# Substitutions in a minibinder against cytochrome b-c1 complex subunit 7

The target is cytochrome b-c1 complex subunit 7.

Target sequence: MSKYVARVGPAVFSKLGKWAYNMSGFNQYGLYRDDCLYENEDVAEAVRRLPRKLYDERNYRILRALHLSMTKTILPKEQWTKYEEDIKYLEPYLNEVQKEREEREEWSKTH

Starting binder: SLEDEVKRAFLEAHRRLSEKAGSIFEVRSAFVMIRDLIEYLDANFGSQSKDELVAAVSQREREVGVPDPAFPRFFSLLRARVLQ

Here is the predicted structure of the unmutated complex.
Amino acid sequence: MSKYVARVGPAVFSKLGKWAYNMSGFNQYGLYRDDCLYENEDVAEAVRRLPRKLYDERNYRILRALHLSMTKTILPKEQWTKYEEDIKYLEPYLNEVQKEREEREEWSKTH
Amino acid sequence: SLEDEVKRAFLEAHRRLSEKAGSIFEVRSAFVMIRDLIEYLDANFGSQSKDELVAAVSQREREVGVPDPAFPRFFSLLRARVLQ
């Protein structure tokens, strides 16, 4: 019986992924990935659950990005969000919100 | 090369959406989803079949849902690269 470890694909995809991150432009505005999620009901609720510090920091990053976008400028390079240090700060809250929705929907199906 | 075609299509899709979008978040949301897809392909190449990877590309295209024709072109080229 063979045991397989999943292989990382050809270097072209890892290089393409890093290239795509840098070409998308949100890192040059100092945004994290989680700042850019589409604000459906679950994301909006997850944002409401953020501790005040994270919520205020998120608001600051978004306002800064809007200003940079309107003036067609970008941050100094040392302030760019780094691909390797992108913090997924919203995921714990979003996962919890989605789990609660799934439980509610499952209850509705049985009643 | 096919990789160069994928990159050009990415940039054209990005340029066209950036010109049309009323919100910087619309642009960023679409391209976060595309970047996440590329990371998925990287992590799963060799452990999933090419048909499964192509299906994942097609599903992400539906989720991105931008009507601009530059997007189907980008996703078509990405599928072609997966199959190569």

All structures and outcomes here are computed predictions, unverified by measurement.

## Step 1: Lys7 to Thr

The starting binder is our first reference, the design to beat. Its Lys7, in helix 1, lies against target Leu16 and Trp19. Basically, Thr here pushes predicted binding sharply downward, and the reference stays.

The variant has no reliable placement on the target. Lysine's long hydrocarbon stem can cover nonpolar neighbours, and the short, branched threonine probably cannot reach them.

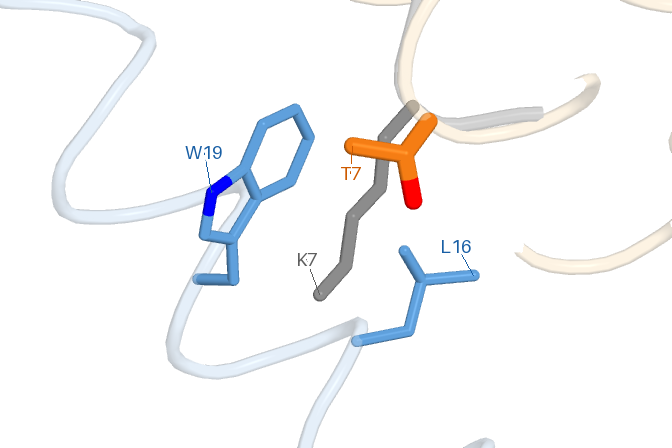
Lys7 to Thr laid onto the reference pose near target Leu16 and Trp19, with the old side chain gray, the new one orange and target residues blue. Here and below, any dashes link polar atoms that lie close in one sampled model; only those that persist from model to model count as bonds in the text.

## Step 2: Phe10 to Arg and Val32 to Pro

Binder Phe10, in helix 1, touches target Trp19, Ala20 and Met23, while binder Val32, in helix 2, meets target Arg33. Against the reference, the pair likely loses heavily on binding, so it is dropped.

No trustworthy pose emerges. Arginine brings charge to a greasy patch and proline tends to break helices, so either or both could be responsible.

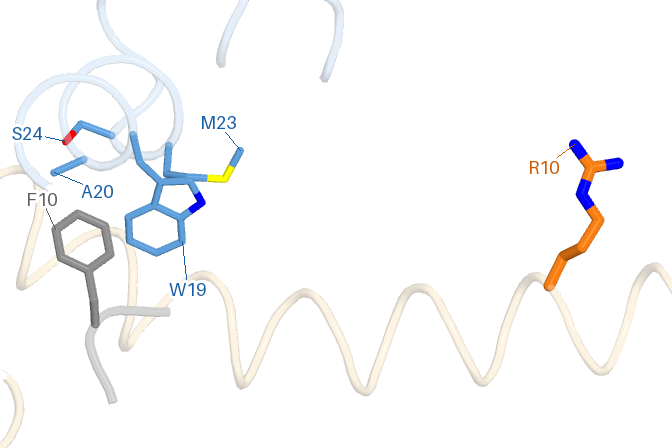
Phe10 to Arg laid onto the reference pose, beside target Trp19, Ala20 and Met23.

## Step 3: Lys7 to Asn

This substitution again replaces the binder lysine resting on target Leu16 and Trp19. The Asn variant is predicted to bind far less tightly than the reference, and Lys7 remains.

Its pose is also uncertain. Asparagine and threonine are both shorter than lysine, uncharged and poorer helix formers, so reach, charge or helix stability could explain both results.

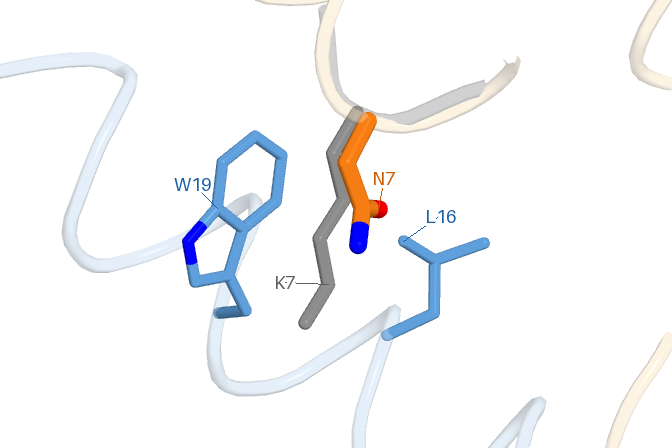
Lys7 to Asn overlaid on the reference pose, with target Leu16 and Trp19.

## Step 4: Ile38 to Arg

Binder Ile38, in helix 2, sits against target Leu16 and Gly17. Basically, Arg drives expected binding steeply downward and is not kept.

There is no dependable pose to read. Glycine lets a neighbouring helix come close, and such a snug, nonpolar spot probably has trouble accommodating a long, charged side chain.

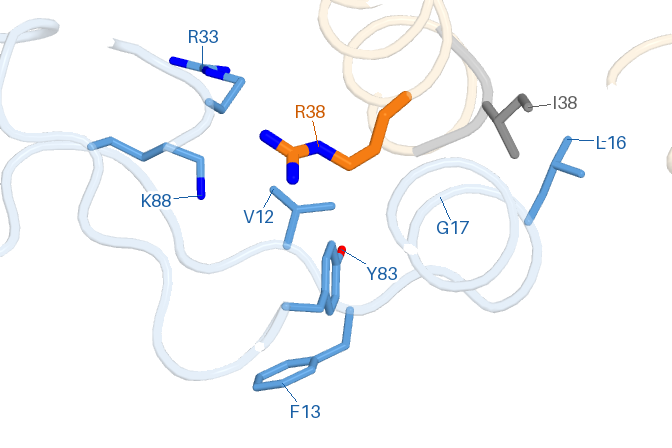
Ile38 to Arg, with target residues including Phe13, Leu16 and Gly17.

## Step 5: Arg35 to Met

Binder Arg35, also in helix 2, leans on target Tyr21. Against the reference, Met likely wins on binding by a wide margin, and this variant becomes the reference.

Met35 keeps target Tyr21 and adds Phe26 and Arg33. The pose shifts, giving hydrogen bonds from binder His14 to the backbone of target Met23 and from binder Ser23 to target Ser69, although binder Arg28 leaves target Phe26 and Leu31. Methionine plausibly suits the aromatic rings while removing a positive charge near target Arg33.

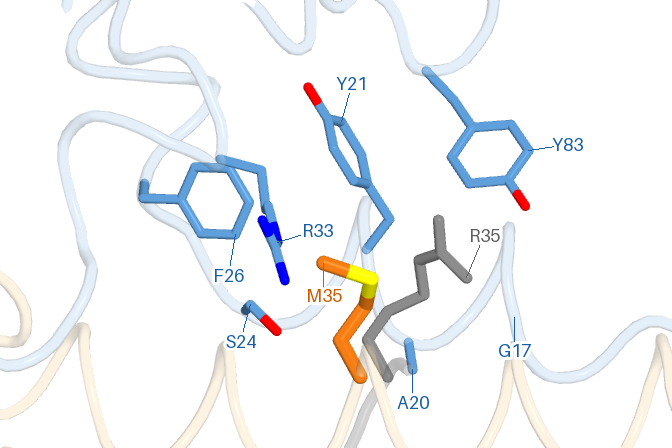
Arg35 to Met among target Tyr21, Phe26 and Arg33.

## Step 6: Arg81 to Leu

From helix 4, binder Arg81 contacts target Phe13. The Leu variant is modelled to bind less tightly than the reference, which stands.

Leu81 touches both Val12 and Phe13 of the target, and some packing appears elsewhere. However, the new hydrogen bonds from step 5 disappear, and binder Phe25 parts from target Tyr29. Those distant losses may outweigh the local gain.

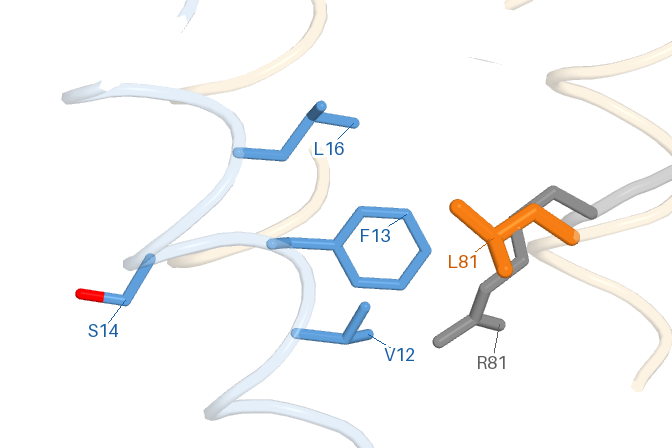
Arg81 to Leu beside target Val12 and Phe13.

## Step 7: Met33 to Ile and Leu41 to Tyr

In binder helix 2, Met33 only grazes target Tyr38, while Leu41 rests on target Phe13. Basically, the pair pushes computed binding downward, and neither substitution is carried forward.

Neither new residue holds a steady contact, and binder Asp42 loses its hydrogen bond to the backbone of target Gly17. Tyrosine may fit poorly beside target Phe13, but this step cannot separate the two changes.

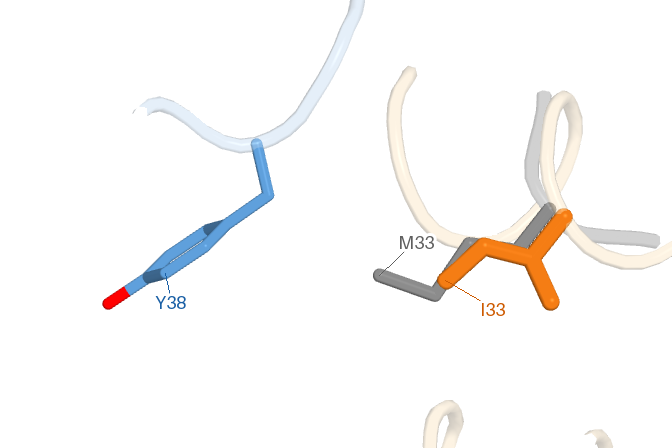
Met33 to Ile, shown with target Tyr38.

## Step 8: Met35 to Ile and Arg81 to Leu

Binder Met35 touches target Tyr21, Phe26 and Arg33, and binder Arg81 touches target Phe13. Against the reference, this combination likely wins on binding, so both substitutions enter the new reference.

Ile35 contacts target Ala20, Tyr21 and Phe26, while Leu81 stays on target Phe13. The pose shifts, bringing binder Val6 onto target Leu16. The hydrogen bonds lost in step 6 go here too, so they appear dispensable. Since Leu81 alone was unfavourable, the gain points to Ile35, at least alongside Leu81. Its compact, branched shape may seat the helix better than flexible methionine does.

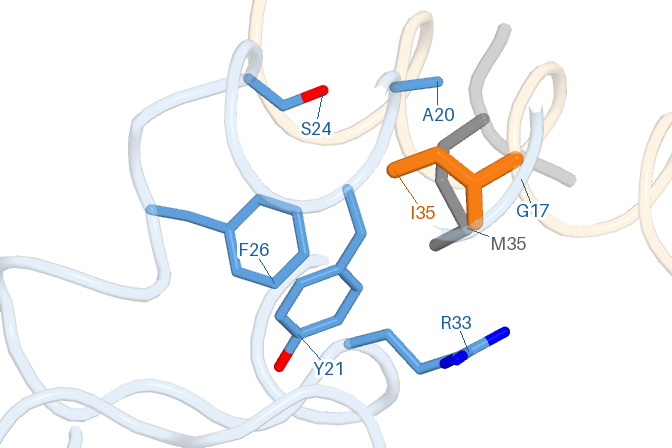
Met35 to Ile, with target Ala20, Tyr21, Phe26 and Arg33.

## Step 9: Phe10 to Ile

In the current reference, binder Phe10 covers target Trp19 and Ala20. The Ile variant is expected to bind much less tightly, so Phe10 stays.

Ile10 touches target Trp19 and Met23 but no longer Ala20, and binder Arg28 loses target Leu31. Being hydrophobic seems insufficient here: the broad ring probably fills space that isoleucine leaves empty.

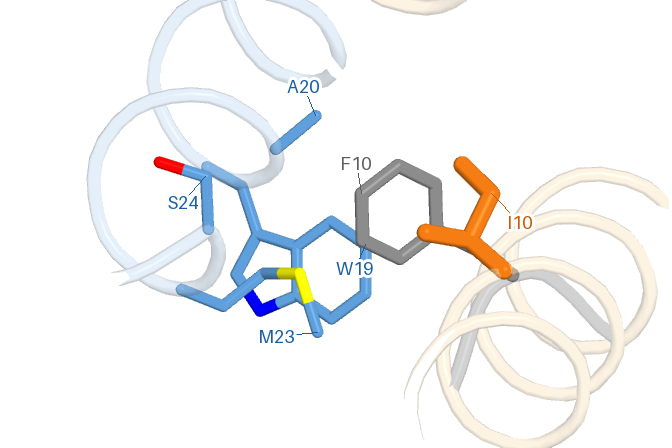
Phe10 to Ile near target Trp19, Ala20 and Met23.

## Step 10: Val6 to Glu and Phe31 to Gln

Binder Val6, in helix 1, meets target Leu16, and binder Phe31, in helix 2, just brushes target Ser24. Basically, these substitutions send predicted binding far downward, leaving the reference unchanged.

Gln31 hydrogen bonds to the backbone of target Ser24, but Glu6 makes no lasting contact and binder Phe10 slips off target Ala20. The new bond probably cannot repay the loss of nonpolar side chains, though each substitution's share is unknown.

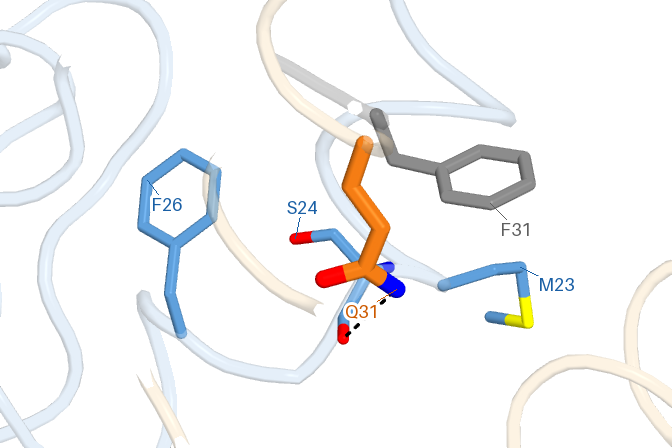
Phe31 to Gln beside target Met23, Ser24 and Phe26.

## Step 11: Arg28 to Phe

Binder Arg28, in helix 2, lies along target Phe26, Leu31 and Cys36. Against the reference, Phe likely wins on binding, and the variant takes over as reference.

Phe28 retains those partners and adds target Gly25 and Tyr29. Nearby, binder Ile24 gains target Tyr29 and Ser69, and binder Phe25 gains target Leu31. This largely nonpolar patch presumably prefers an aromatic ring to a charged group that needs water.

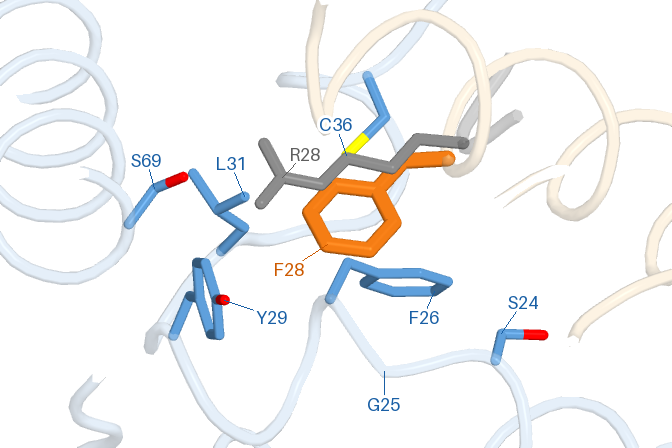
Arg28 to Phe among target Gly25, Phe26, Tyr29, Leu31 and Cys36.

## Step 12: Leu11 to Val

Binder Leu11, in helix 1, contacts target Trp19 and Met23. The Val variant is predicted to bind about as tightly as the reference, which is retained.

Val11 keeps target Trp19 and gives up Met23, suggesting that the latter contact contributes little from this position.

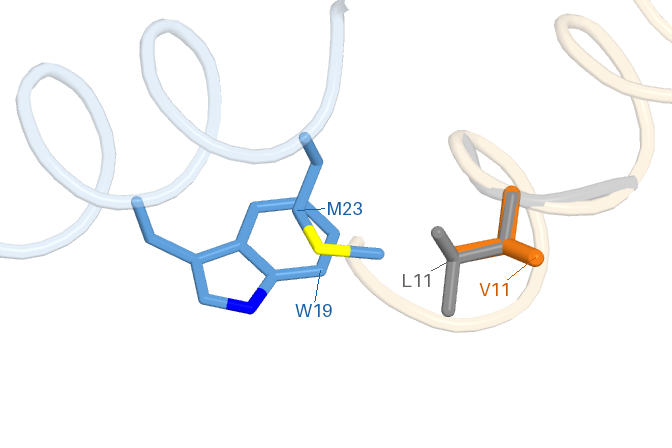
Leu11 to Val next to target Trp19 and Met23.

## Step 13: Ile38 to Met

Binder Ile38 now touches target Phe13, Leu16 and Gly17. Basically, Met moves modelled binding nowhere, so Ile38 stays.

Met38 trades target Phe13 for Ala20, and binder Val6 loses target Leu16. Taken with step 4, this suggests that the position tolerates another nonpolar shape much more readily than a positive charge.

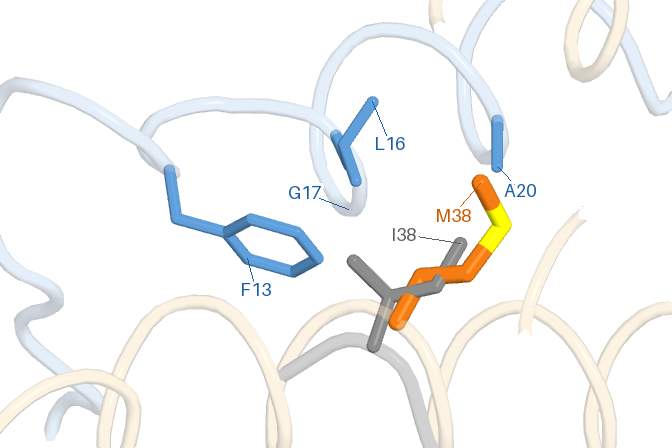
Ile38 to Met, with target Phe13, Leu16, Gly17 and Ala20.

## Step 14: Leu11 to Ile and Asp42 to Arg

Binder Leu11 rests on target Trp19 and Met23. Binder Asp42, in helix 2, forms a salt bridge with target Arg7 and touches target Phe13 and Ser14. Against the reference, the pair likely ties on binding and is not adopted.

Ile11 keeps the same partners. Arg42 loses the salt bridge but adds target Pro10. Binder Phe45 and Leu81 reach target Val8, while binder Glu39 lets go of target Tyr83. Extra packing may offset the lost polar contacts.

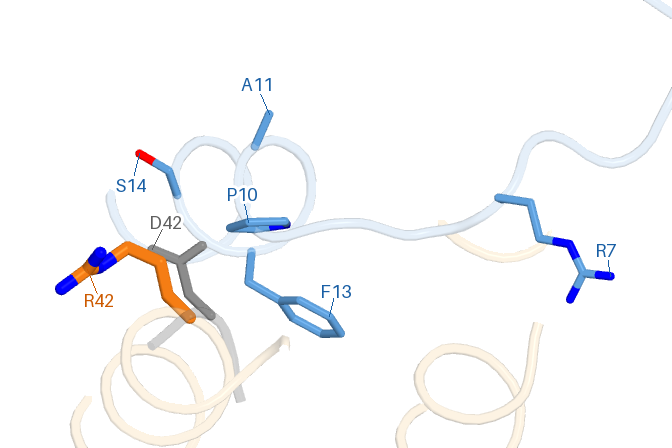
Asp42 to Arg near target Arg7, Pro10, Phe13 and Ser14.

## Step 15: Ile24 to Met

Early in helix 2, binder Ile24 meets target Tyr29 and Ser69. The Met variant is computed to bind about as tightly as the reference, so Ile24 remains.

Met24 additionally reaches target Ala65 and Leu66. The cost of ordering a more flexible side chain may cancel the benefit of that wider coverage.

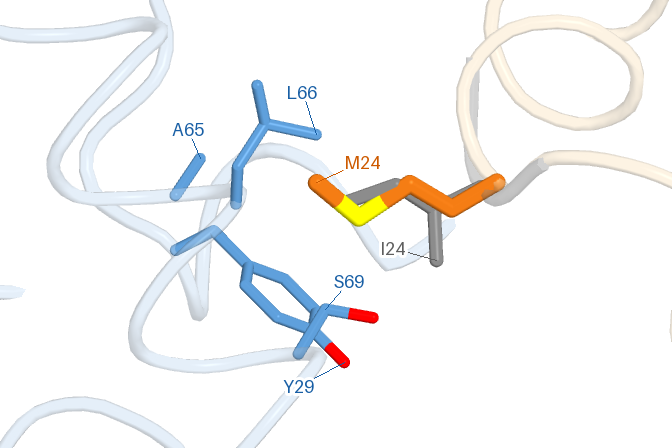
Ile24 to Met beside target Tyr29, Ala65, Leu66 and Ser69.

## Step 16: Phe45 to Glu and Gln48 to Met

Binder Phe45, late in helix 2, covers target Gly9, Pro10 and Phe13, while Gln48, in a binder loop, has no stable target partner. Basically, the pair leaves expected binding where it was, and the reference holds.

Glu45 retains only target Phe13, Met48 stays unengaged, and binder Asp42 gains a hydrogen bond to the backbone of target Ser14. This end of the interface seems forgiving, perhaps because water can reach it.

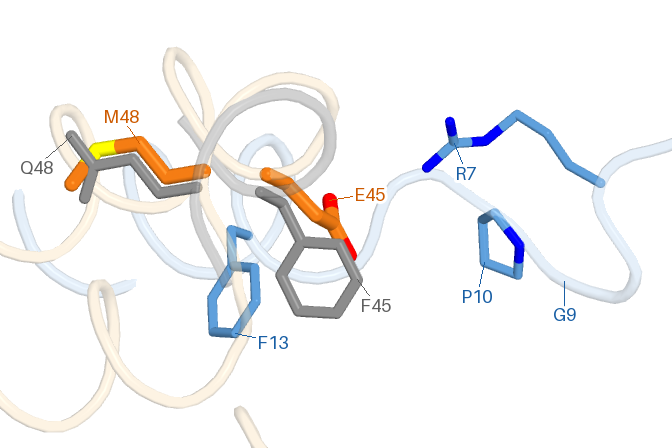
Phe45 to Glu and Gln48 to Met, with target Gly9, Pro10 and Phe13.

## What this target wants from a binder

The best design overall is the step 11 variant, predicted to bind far more tightly than the start. It carries Arg28 to Phe, Arg35 to Ile and Arg81 to Leu.

Final binder: SLEDEVKRAFLEAHRRLSEKAGSIFEVFSAFVMIIDLIEYLDANFGSQSKDELVAAVSQREREVGVPDPAFPRFFSLLRALVLQ

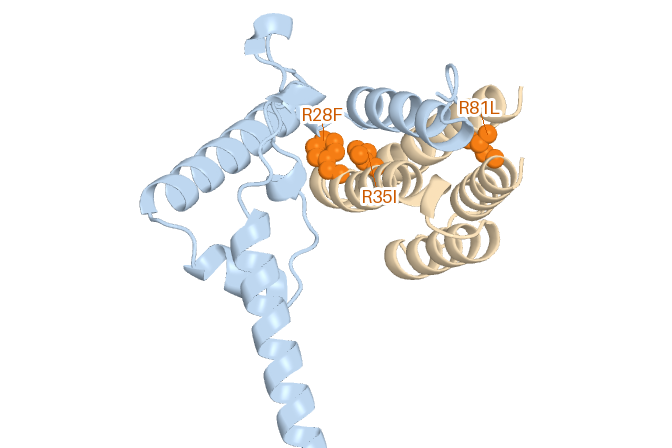
The whole final complex, with the target pale blue, the binder pale orange and side chains that differ from the start as orange spheres.

The predictions favor a largely nonpolar face on binder helix 2. That means an aromatic ring at 28 against target Phe26, Tyr29 and Leu31, a branched hydrophobe at 35 against target Ala20, Tyr21 and Phe26, and Ile or Met at 38 over target Leu16 and Gly17. On binder helix 1, they favor the long Lys7 and the ring of Phe10 around target Trp19.

Binder Leu41, Leu81 and Val82 gather around target Phe13, although Leu81 shows no benefit alone. Binder Glu39 forms salt bridges with target Arg33 and Lys88, and binder His14 hydrogen bonds to the backbone of target Ser24, but no substitution tests either. Binder positions 11, 24, 42, 45 and 48 appear tolerant of the changes tried.

The predictions argue against Arg at binder positions 28, 35 and 38, short polar residues at 7, and Ile at 10. With less certainty, because they come from paired substitutions, they also discourage Arg10 with Pro32, Ile33 with Tyr41, and Glu6 with Gln31 in the binder.